This site on a bacterial SnoaL-like domain-containing protein poses a problem of mixed chemistry. Aromatic and aliphatic side chains lie among charged groups and exposed backbone, so an antibody Fv has to cover the greasy surface without leaving polar atoms buried and unpaired.

Target sequence: MNKQQKKVIENYIKAYNDFDINGMTKDLTENVVFENVSNGNVELRTEGIEEFTKQAELAKQYFTERKQTVEFWEFNNSKVTVGIDYKAVLAVDLPNGMKTGDILQLMGKSEFEFENGKIKSITDKS

Starting Fv: VH: QVQLVQSGAEVKKPGASVKVSCKAFGYSSTALFIHWVRQAPGQGLEWVGWIDPGSGETRYAQKFQGRVTMTRDTSISTAYMELSRLRSDDTAVYYCARPNIGRWAFSYSWGQGTMVTVSS VL: DIQMTQSPSSVSASVGDRVTIACQASQYLDRGPNWYQQRPGKAPQLLIYKGRLFKSGVPSRFSGSGSGTDFTLTINSLQPEDFATYYCQQDYTDTFTFGGGTKLEIK

Predicted complex (target, then binder):
């Protein structure tokens, strides 16, 4: 159980790092819920695989390089939490003062909920 | 939760100055630019300027050049916008906004707004 | 400063309609303007960043198009929550400029 959940999540993270949207969606349920939470605020929520895919395609456009590295794992039945060290290189200038080629570095977590061996929800916290 | 909290409403007479504060809660003050935007009653949005809290560098809209000063106090994670020689047409809600980027997207956090009323 | 000219200033429309809002910049913009939605009494919310990068959570019925100096925001099949004021905004120079806004009202 933990080995299968870990493998699914590792494939998802690798697909993210490779800009492979099809790989990211392979093991998601049709009604997957995704939330991105920044400092306690839900800044992005999608419902269903179609909305998730659209947002994942949009997210690719901000970076020329991106990498989520897992720092720790916590398994609790259908829930898996991973600690994330994130590093990315910007593809665009941003009104926050960052420029193309600048490095974004942050720490966070990803919380996965499983249903029948597939991911039914993802909560990214930073 | 992270939010930008602005100082309370101000009533000023023409010719006076006002200083509006914008405090970030819930995370590091190393976030880059803080933007200031105003909106007169029933009117559109108008950009006032930005400050980089790290360096103190500023840029102001041409309309406000010479009347606006943006500063910050990094020890309390607070940005300030001061507007001088106030006129009745400076009556507006003044917002601060902080752009942010993460794993998934670009976003803005907005303050709740500060009403500044200029009347004789 | 770059000027942003928005048209129309207001539009009356019904739920289910398609609405197009135009924005013209006084200078060339590489990727296009930002687009914001503002509901009464609320702070503005970003819809589209630089002509095509949607803020997350924006419904697919919203789209941005155009190039050079002429840009549009299109809302396909209006929903009740879409009745708001819409602004274009440029951030290509170190200064930012908003359009005058387009108020979208229910017919």
């Amino acid at each position: 159980m933990n080995k299968q959940q870990k493998k699914v999540i590792e494939n998802y993270i690798k697909a993210y790092n490779d800009f492979d949207i099809n790989g990211m969606t392979k093991d998601l349920t049709e009604n997957v819920v995704f939330e991105n939470v920044s400092n306690g605020n839900v800044e992005l929520r999608t419902e269903g695989i179609e909305e998730f895919t659209k947002q994942a395609e949009l997210a690719k456009q901000y970076f020329t390089e991106r990498k989520q590295t897992v720092e720790f794992w916590e398994f609790n039945n259908s829930k898996v939490t991973v600690g994330i060290d994130y590093k990315a290189v910007l593809a665009v200038d941003l009104p926050n003062g960052m420029k193309t080629g600048d490095i974004l570095q942050l720490m966070g977590k990803s919380e996965f909920e499983f249903e029948n061996g597939k991911i039914k929800s993802i909560t990214d916290k930073s | 939760q992270v939010q930008l909290v602005q100082s309370g409403a101000e009533v000023k007479k023409p010719g006076a100055s006002v200083k509006v504060s914008c405090k970030a809660f819930g995370y590091s003050s190393t976030a880059l630019f803080i933007h200031w935007v105003r909106q007169a009653p029933g009117q559109g949005l108008e950009w006032v300027g930005w400050i980089d809290p790290g360096s103190g560098e500023t840029r102001y809209a041409q309309k406000f050049q010479g009347r606006v000063t943006m500063t910050r106090d990094t020890s309390i994670s607070t940005a300030y916008m001061e507007l001088s020689r106030l006129r009745s047409d400076d009556t507006a809600v003044y917002y601060c906004a902080r752009p942010n980027i993460g794993r998934w997207a670009f976003s803005y956090s907005w303050g709740q707004g500060t009403m500044v009323t200029v009347s004789s | 400063d770059i000027q942003m000219t928005q048209s129309p200033s207001s539009v009356s429309a019904s739920v289910g309609d398609r609405v197009t809002i135009a924005c013209q910049a006084s200078q060339y913009l590489d990727r296009g303007p930002n687009w914001y939605q503002q509901r009464p009494g609320k702070a503005p919310q970003l819809l589209i960043y630089k002509g095509r990068l949607f803020k997350s959570g924006v419904p697919s019925r919203f789209s941005g198009s155009g190039s050079g100096t002429d840009f549009t925001l299109t809302i396909n099949s209006l929903q009740p929550e879409d009745f708001a004021t819409y602004y274009c905004q440029q951030d290509y120079t170190d200064t930012f400029t908003f359009g005058g806004g387009t108020k979208l009202e229910i017919k």

All structures and binding changes here are computer predictions, not lab measurements. Binder residues carry HC (heavy chain) or LC (light chain), and all others are the target's. Numbering is sequential along each chain. Each design is compared with the parent sequence, meaning the best one so far.

## Design 1: HC I101Y

The predicted affinity of HC I101Y comes out behind the parent sequence. This CDR-H3 isoleucine nestles among target Y62, F63, L94 and L104. Tyrosine cannot be placed reliably, so its contacts are unknown, but its ring and hydroxyl may fit this hydrophobic cluster poorly. Isoleucine stays.

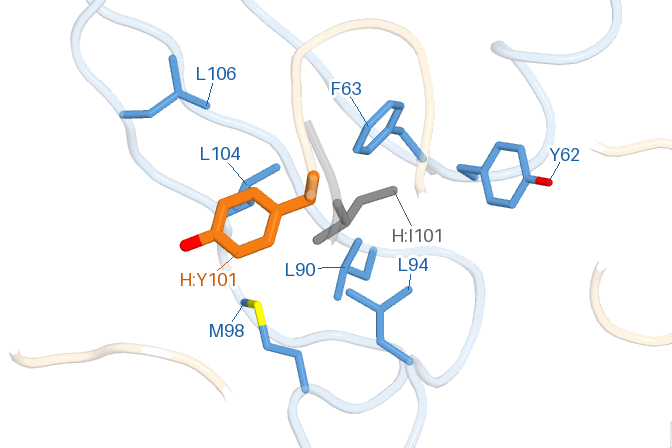
HC I101Y, with the old side chain gray, the new one orange, and target residues including Y62, F63, L94 and L104 blue. The close-ups each come from a single predicted structure, whose polar contacts are dashed; some don't hold up in repeat predictions, and the text doesn't count them.

## Design 2: HC Y27N

It would seem that HC Y27N leaves predicted affinity where it was. The CDR-H1 tyrosine has no consistent partner, and asparagine only grazes target N39. Contacts elsewhere come and go without apparent net benefit, and the edit is not kept.

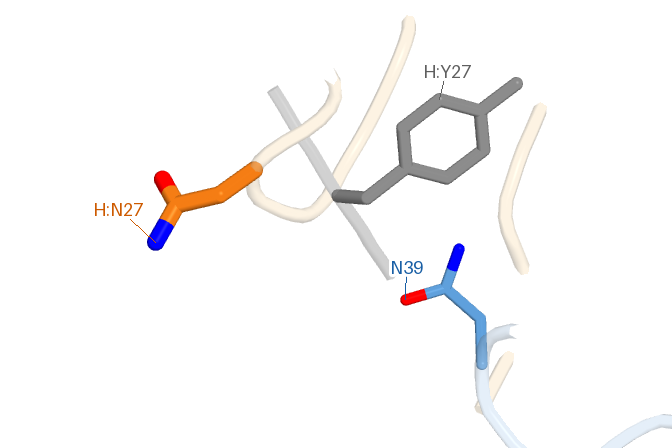
HC Y27N beside target N39.

## Design 3: HC N100D

HC N100D is expected to bind on par with the parent sequence. The CDR-H3 asparagine merely brushes target S38, and aspartate makes no lasting contact. The new charge apparently has nothing to pair with, and asparagine stays.

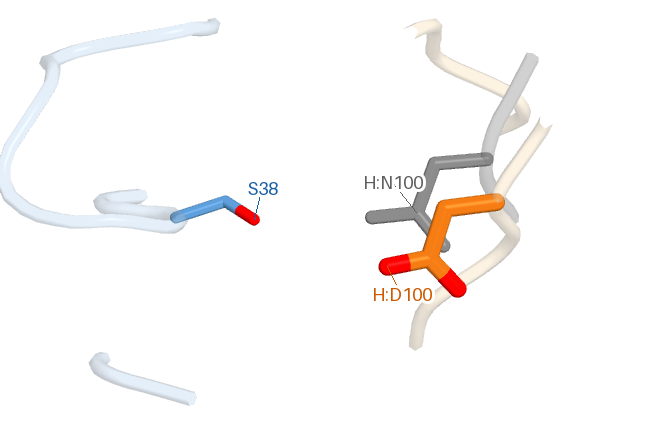
HC N100D beside target S38.

## Design 4: LC R52L

With LC R52L, the binder outperforms the parent sequence in the prediction, and the edit carries forward. The CDR-L2 arginine skims target L58 and Q61, while leucine has no stable contact in this model, so direct contacts don't explain the gain. Removing a positive charge near target K54 may help. Elsewhere, HC L32 trades some packing for a backbone hydrogen bond with target N96.

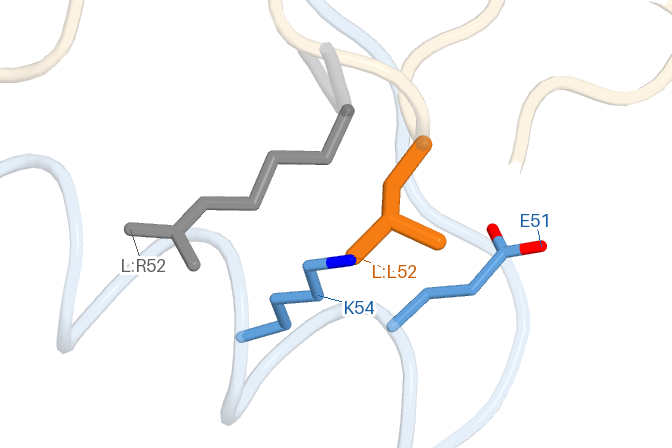
LC R52L near target E51 and K54, with the old binder overlaid on the new pose.

## Design 5: LC D30N

The LC D30N variant loses predicted affinity. Neither residue at this CDR-L1 position holds a target contact, but HC T30 and HC L32 lose hydrogen bonds to target N96. Removing the negative charge may act indirectly, by a route the contacts don't show. Aspartate stays.

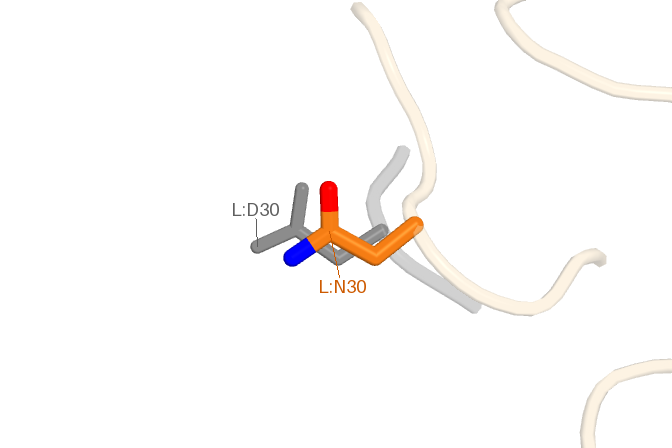
LC D30N, with the old binder overlaid on the new pose and no target residue close enough to draw.

## Design 6: HC R103W

Set against the parent sequence, HC R103W comes out far behind in computed affinity. This CDR-H3 arginine forms a salt bridge with target D124 and lies against Y86. It also hydrogen-bonds to Q68, S110 and the backbone of K109 and K125, while its own backbone bonds to Y16. Tryptophan gives no trustworthy pose. A rigid, neutral indole probably cannot replace a charged group that donates hydrogen bonds in several directions, and the edit is dropped.

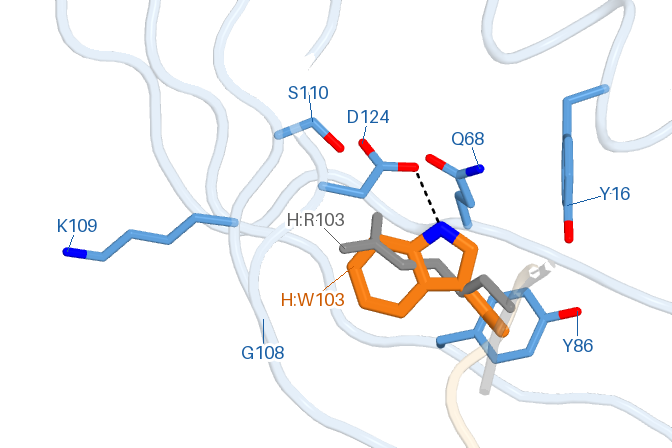
HC R103W among target Y16, Q68, Y86, S110 and D124.

## Design 7: HC R103P

HC R103P appears to leave predicted affinity lower. Proline rests against target Y86 and L106, but the salt bridge and hydrogen bonds are gone. As with tryptophan, nonpolar surface seems a poor substitute for that network, so arginine stays.

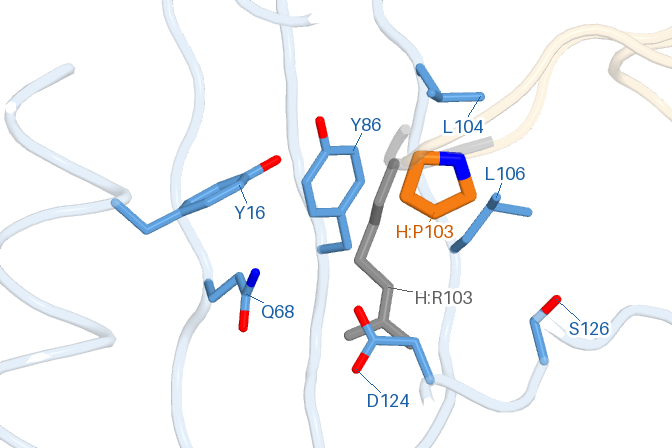
HC R103P among target Y16, Q68, Y86, L106 and D124.

## Design 8: LC L53S

LC L53S is predicted to bind about as well as the parent sequence. This CDR-L2 leucine meets target Q61 and Y62 in the starting model but has no persistent contact in the current parent. Serine just reaches L58. There seems to be little packing left to lose, and the parent is unchanged.

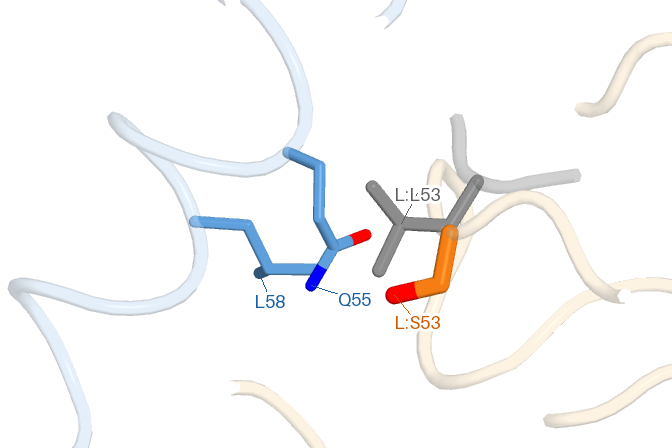
LC L53S near target Q55 and L58, with the old binder overlaid on the new pose.

## Design 9: HC F106L

Modelled with HC F106L, the binder outperforms the parent sequence, and leucine carries forward. The CDR-H3 phenylalanine touches target Y62, L94, P95 and N96. Leucine keeps the packing against Y62 and P95, and its backbone gains a hydrogen bond to Y62. A smaller hydrophobe may let the loop settle more comfortably, even though it touches less of the target.

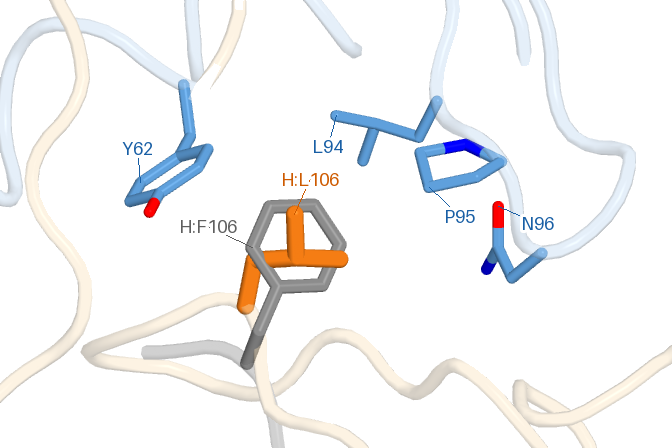
HC F106L against target Y62, L94, P95 and N96.

## Design 10: LC K50G

The LC K50G variant keeps its predicted affinity. The CDR-L2 lysine has only glancing contact with target D93, as glycine does with L58, so this side chain probably contributes little. LC F54 picks up a backbone hydrogen bond with target R45 without evident benefit. Lysine stays.

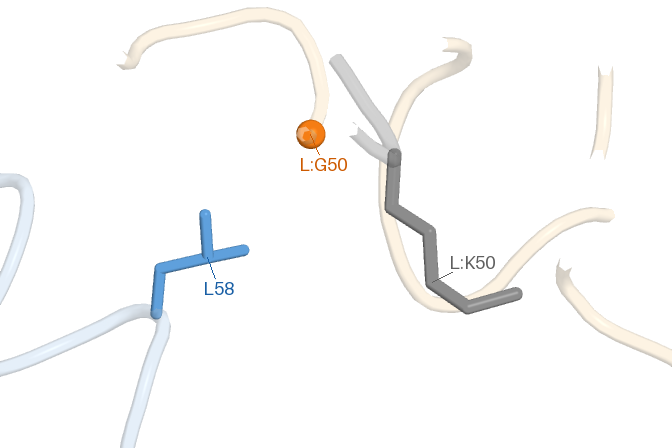
LC K50G near target L58, with the old binder overlaid on the new pose.

## Design 11: HC F33L

The computed affinity of HC F33L comes out even with the parent sequence. Both residues at this CDR-H1 position lie against target N96 and G97 and form a backbone-to-backbone hydrogen bond with N96. That bond needs no aromatic ring, which likely explains the tolerance. Phenylalanine is retained.

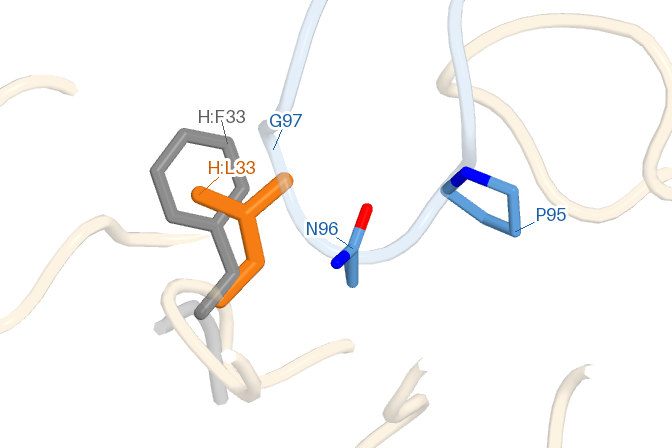
HC F33L beside target P95, N96 and G97.

## Design 12: LC Y92D

It would seem that LC Y92D leaves predicted affinity higher, and it joins the parent sequence. The CDR-L3 tyrosine has no regular partner, and aspartate only brushes target D93, a like charge, so local chemistry doesn't explain the result. The benefit may be indirect: LC R31 gains packing against target Q61 and Y62, and HC Q1 against N39.

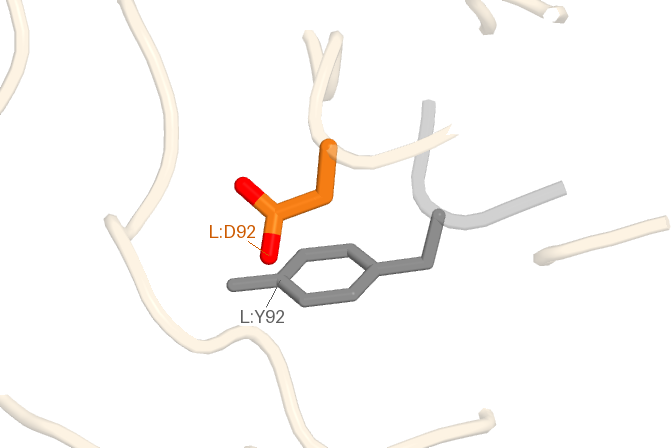
LC Y92D, with the old binder overlaid on the new pose and no target residue close enough to draw.

## Design 13: LC L52P

LC L52P is expected to bind more weakly than the parent sequence. In the current parent, this leucine lies along a target helix at E51, K54 and Q55. Proline loses that packing, and its constrained backbone may also reshape CDR-L2. Leucine stays.

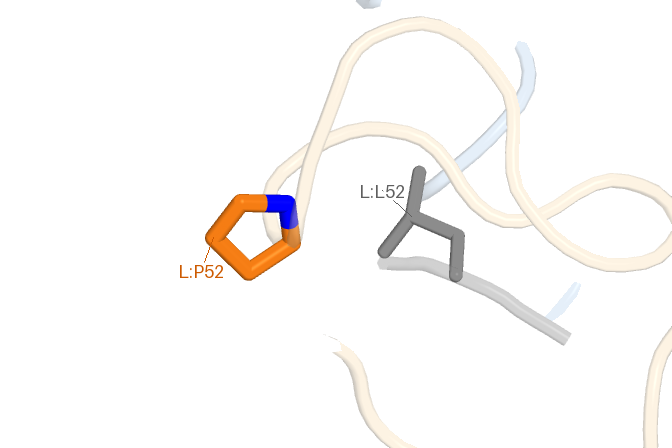
LC L52P, with the old binder overlaid on the new pose and no target residue within drawing range.

## Design 14: LC R31D

With LC R31D, the binder is predicted to underperform the parent sequence. The CDR-L1 arginine leans on target L58, Q61 and Y62, whereas aspartate holds no contact, probably because it is too short, though the reversed charge may also matter. New contacts from LC Y49 to target D93, L94 and P95 apparently don't compensate, and arginine stays.

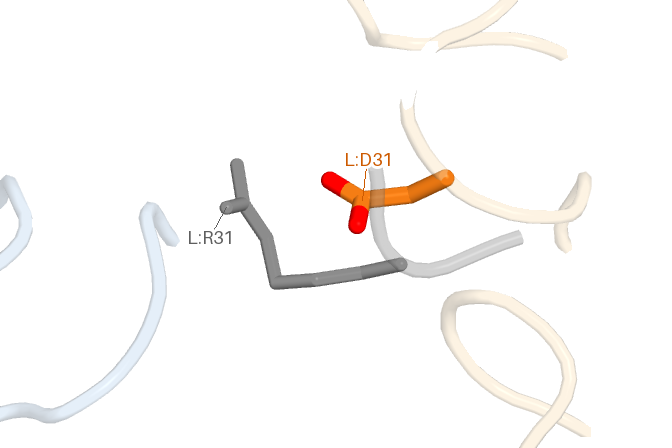
LC R31D, with the old binder overlaid on the new pose and no target residue near enough to show.

## Design 15: HC S107N

The HC S107N variant loses modelled affinity. The CDR-H3 serine both touches target E43 and hydrogen-bonds to it, while asparagine keeps only the packing. Its longer amide may put the donor out of position for the carboxylate. Serine is retained.

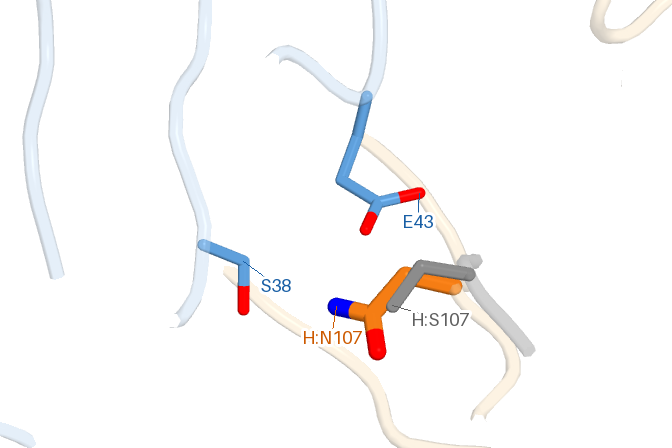
HC S107N beside target S38 and E43.

## Design 16: HC G102L

The predicted affinity of HC G102L comes out far behind the parent sequence. This CDR-H3 glycine lightly touches target F63, L104 and L106. Leucine instead meets N36, S38 and E43, and the binding pose shifts. There may be no room for a side chain in the original arrangement, or the loop may need glycine's backbone freedom. Glycine stays.

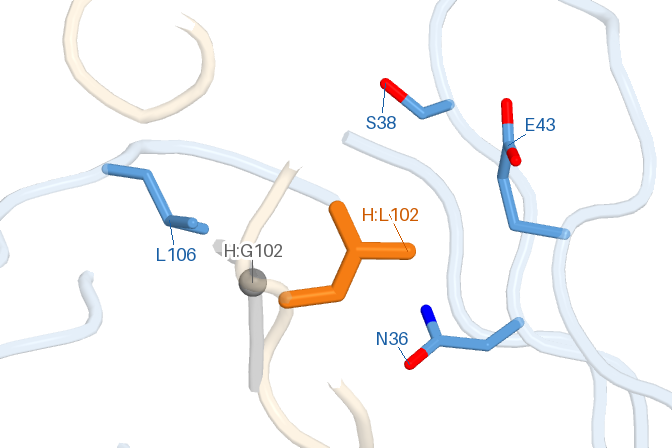
HC G102L with target N36, S38, E43 and L106.

## Design 17: HC L106F

HC L106F appears to leave predicted affinity far lower. Phenylalanine retains leucine's contacts with target Y62, L94 and P95 and adds N96, while LC R31 loses Q61. Those changes hardly explain so large a drop, but its direction agrees with design 9 and suggests the ring is an awkward fit. Leucine stays.

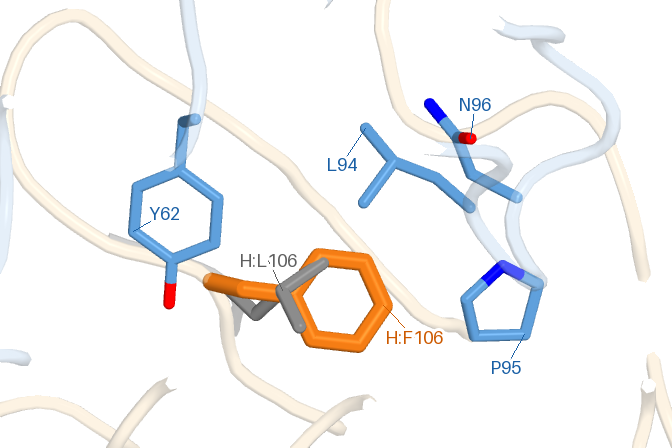
HC L106F against target Y62, L94, P95 and N96.

## What the predictions favor

The best-ranked variant is design 12, which combines LC R52L, HC F106L and LC Y92D. It is predicted to bind far better than the start, with a confidently modelled interface.

Final Fv: VH: QVQLVQSGAEVKKPGASVKVSCKAFGYSSTALFIHWVRQAPGQGLEWVGWIDPGSGETRYAQKFQGRVTMTRDTSISTAYMELSRLRSDDTAVYYCARPNIGRWALSYSWGQGTMVTVSS VL: DIQMTQSPSSVSASVGDRVTIACQASQYLDRGPNWYQQRPGKAPQLLIYKGLLFKSGVPSRFSGSGSGTDFTLTINSLQPEDFATYYCQQDDTDTFTFGGGTKLEIK

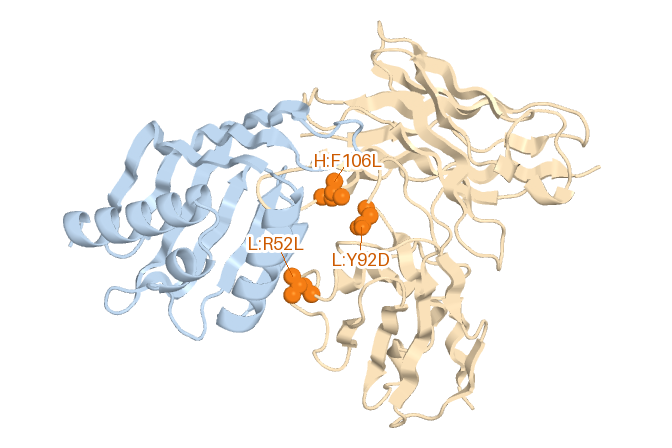
The final complex, with the target pale blue, the binder pale orange, and side chains that differ from the start as orange spheres.

The predictions favor an interface built around CDR-H3. HC R103 supplies charge and hydrogen bond donors for target D124 and its polar neighbors. HC W104, never varied here, sits among M24, F34 and F52 and also bonds to D124. Around them, the models prefer aliphatic side chains at HC 101 and HC 106 against target Y62 and L94, glycine at HC 102, and a small hydroxyl at HC 107 for E43.

CDR-H1 holds target N96 through backbone hydrogen bonds, with either phenylalanine or leucine at HC 33. The light chain does best with leucine at LC 52 and a long arginine at LC 31 along the target's helical surface. Aspartates at LC 30 and LC 92 are also favored, for less clear reasons.

The predictions argue against adding bulk at HC 101, 102, 106 or 107, trading the polar network of HC R103 for nonpolar contact, or putting proline at LC 52.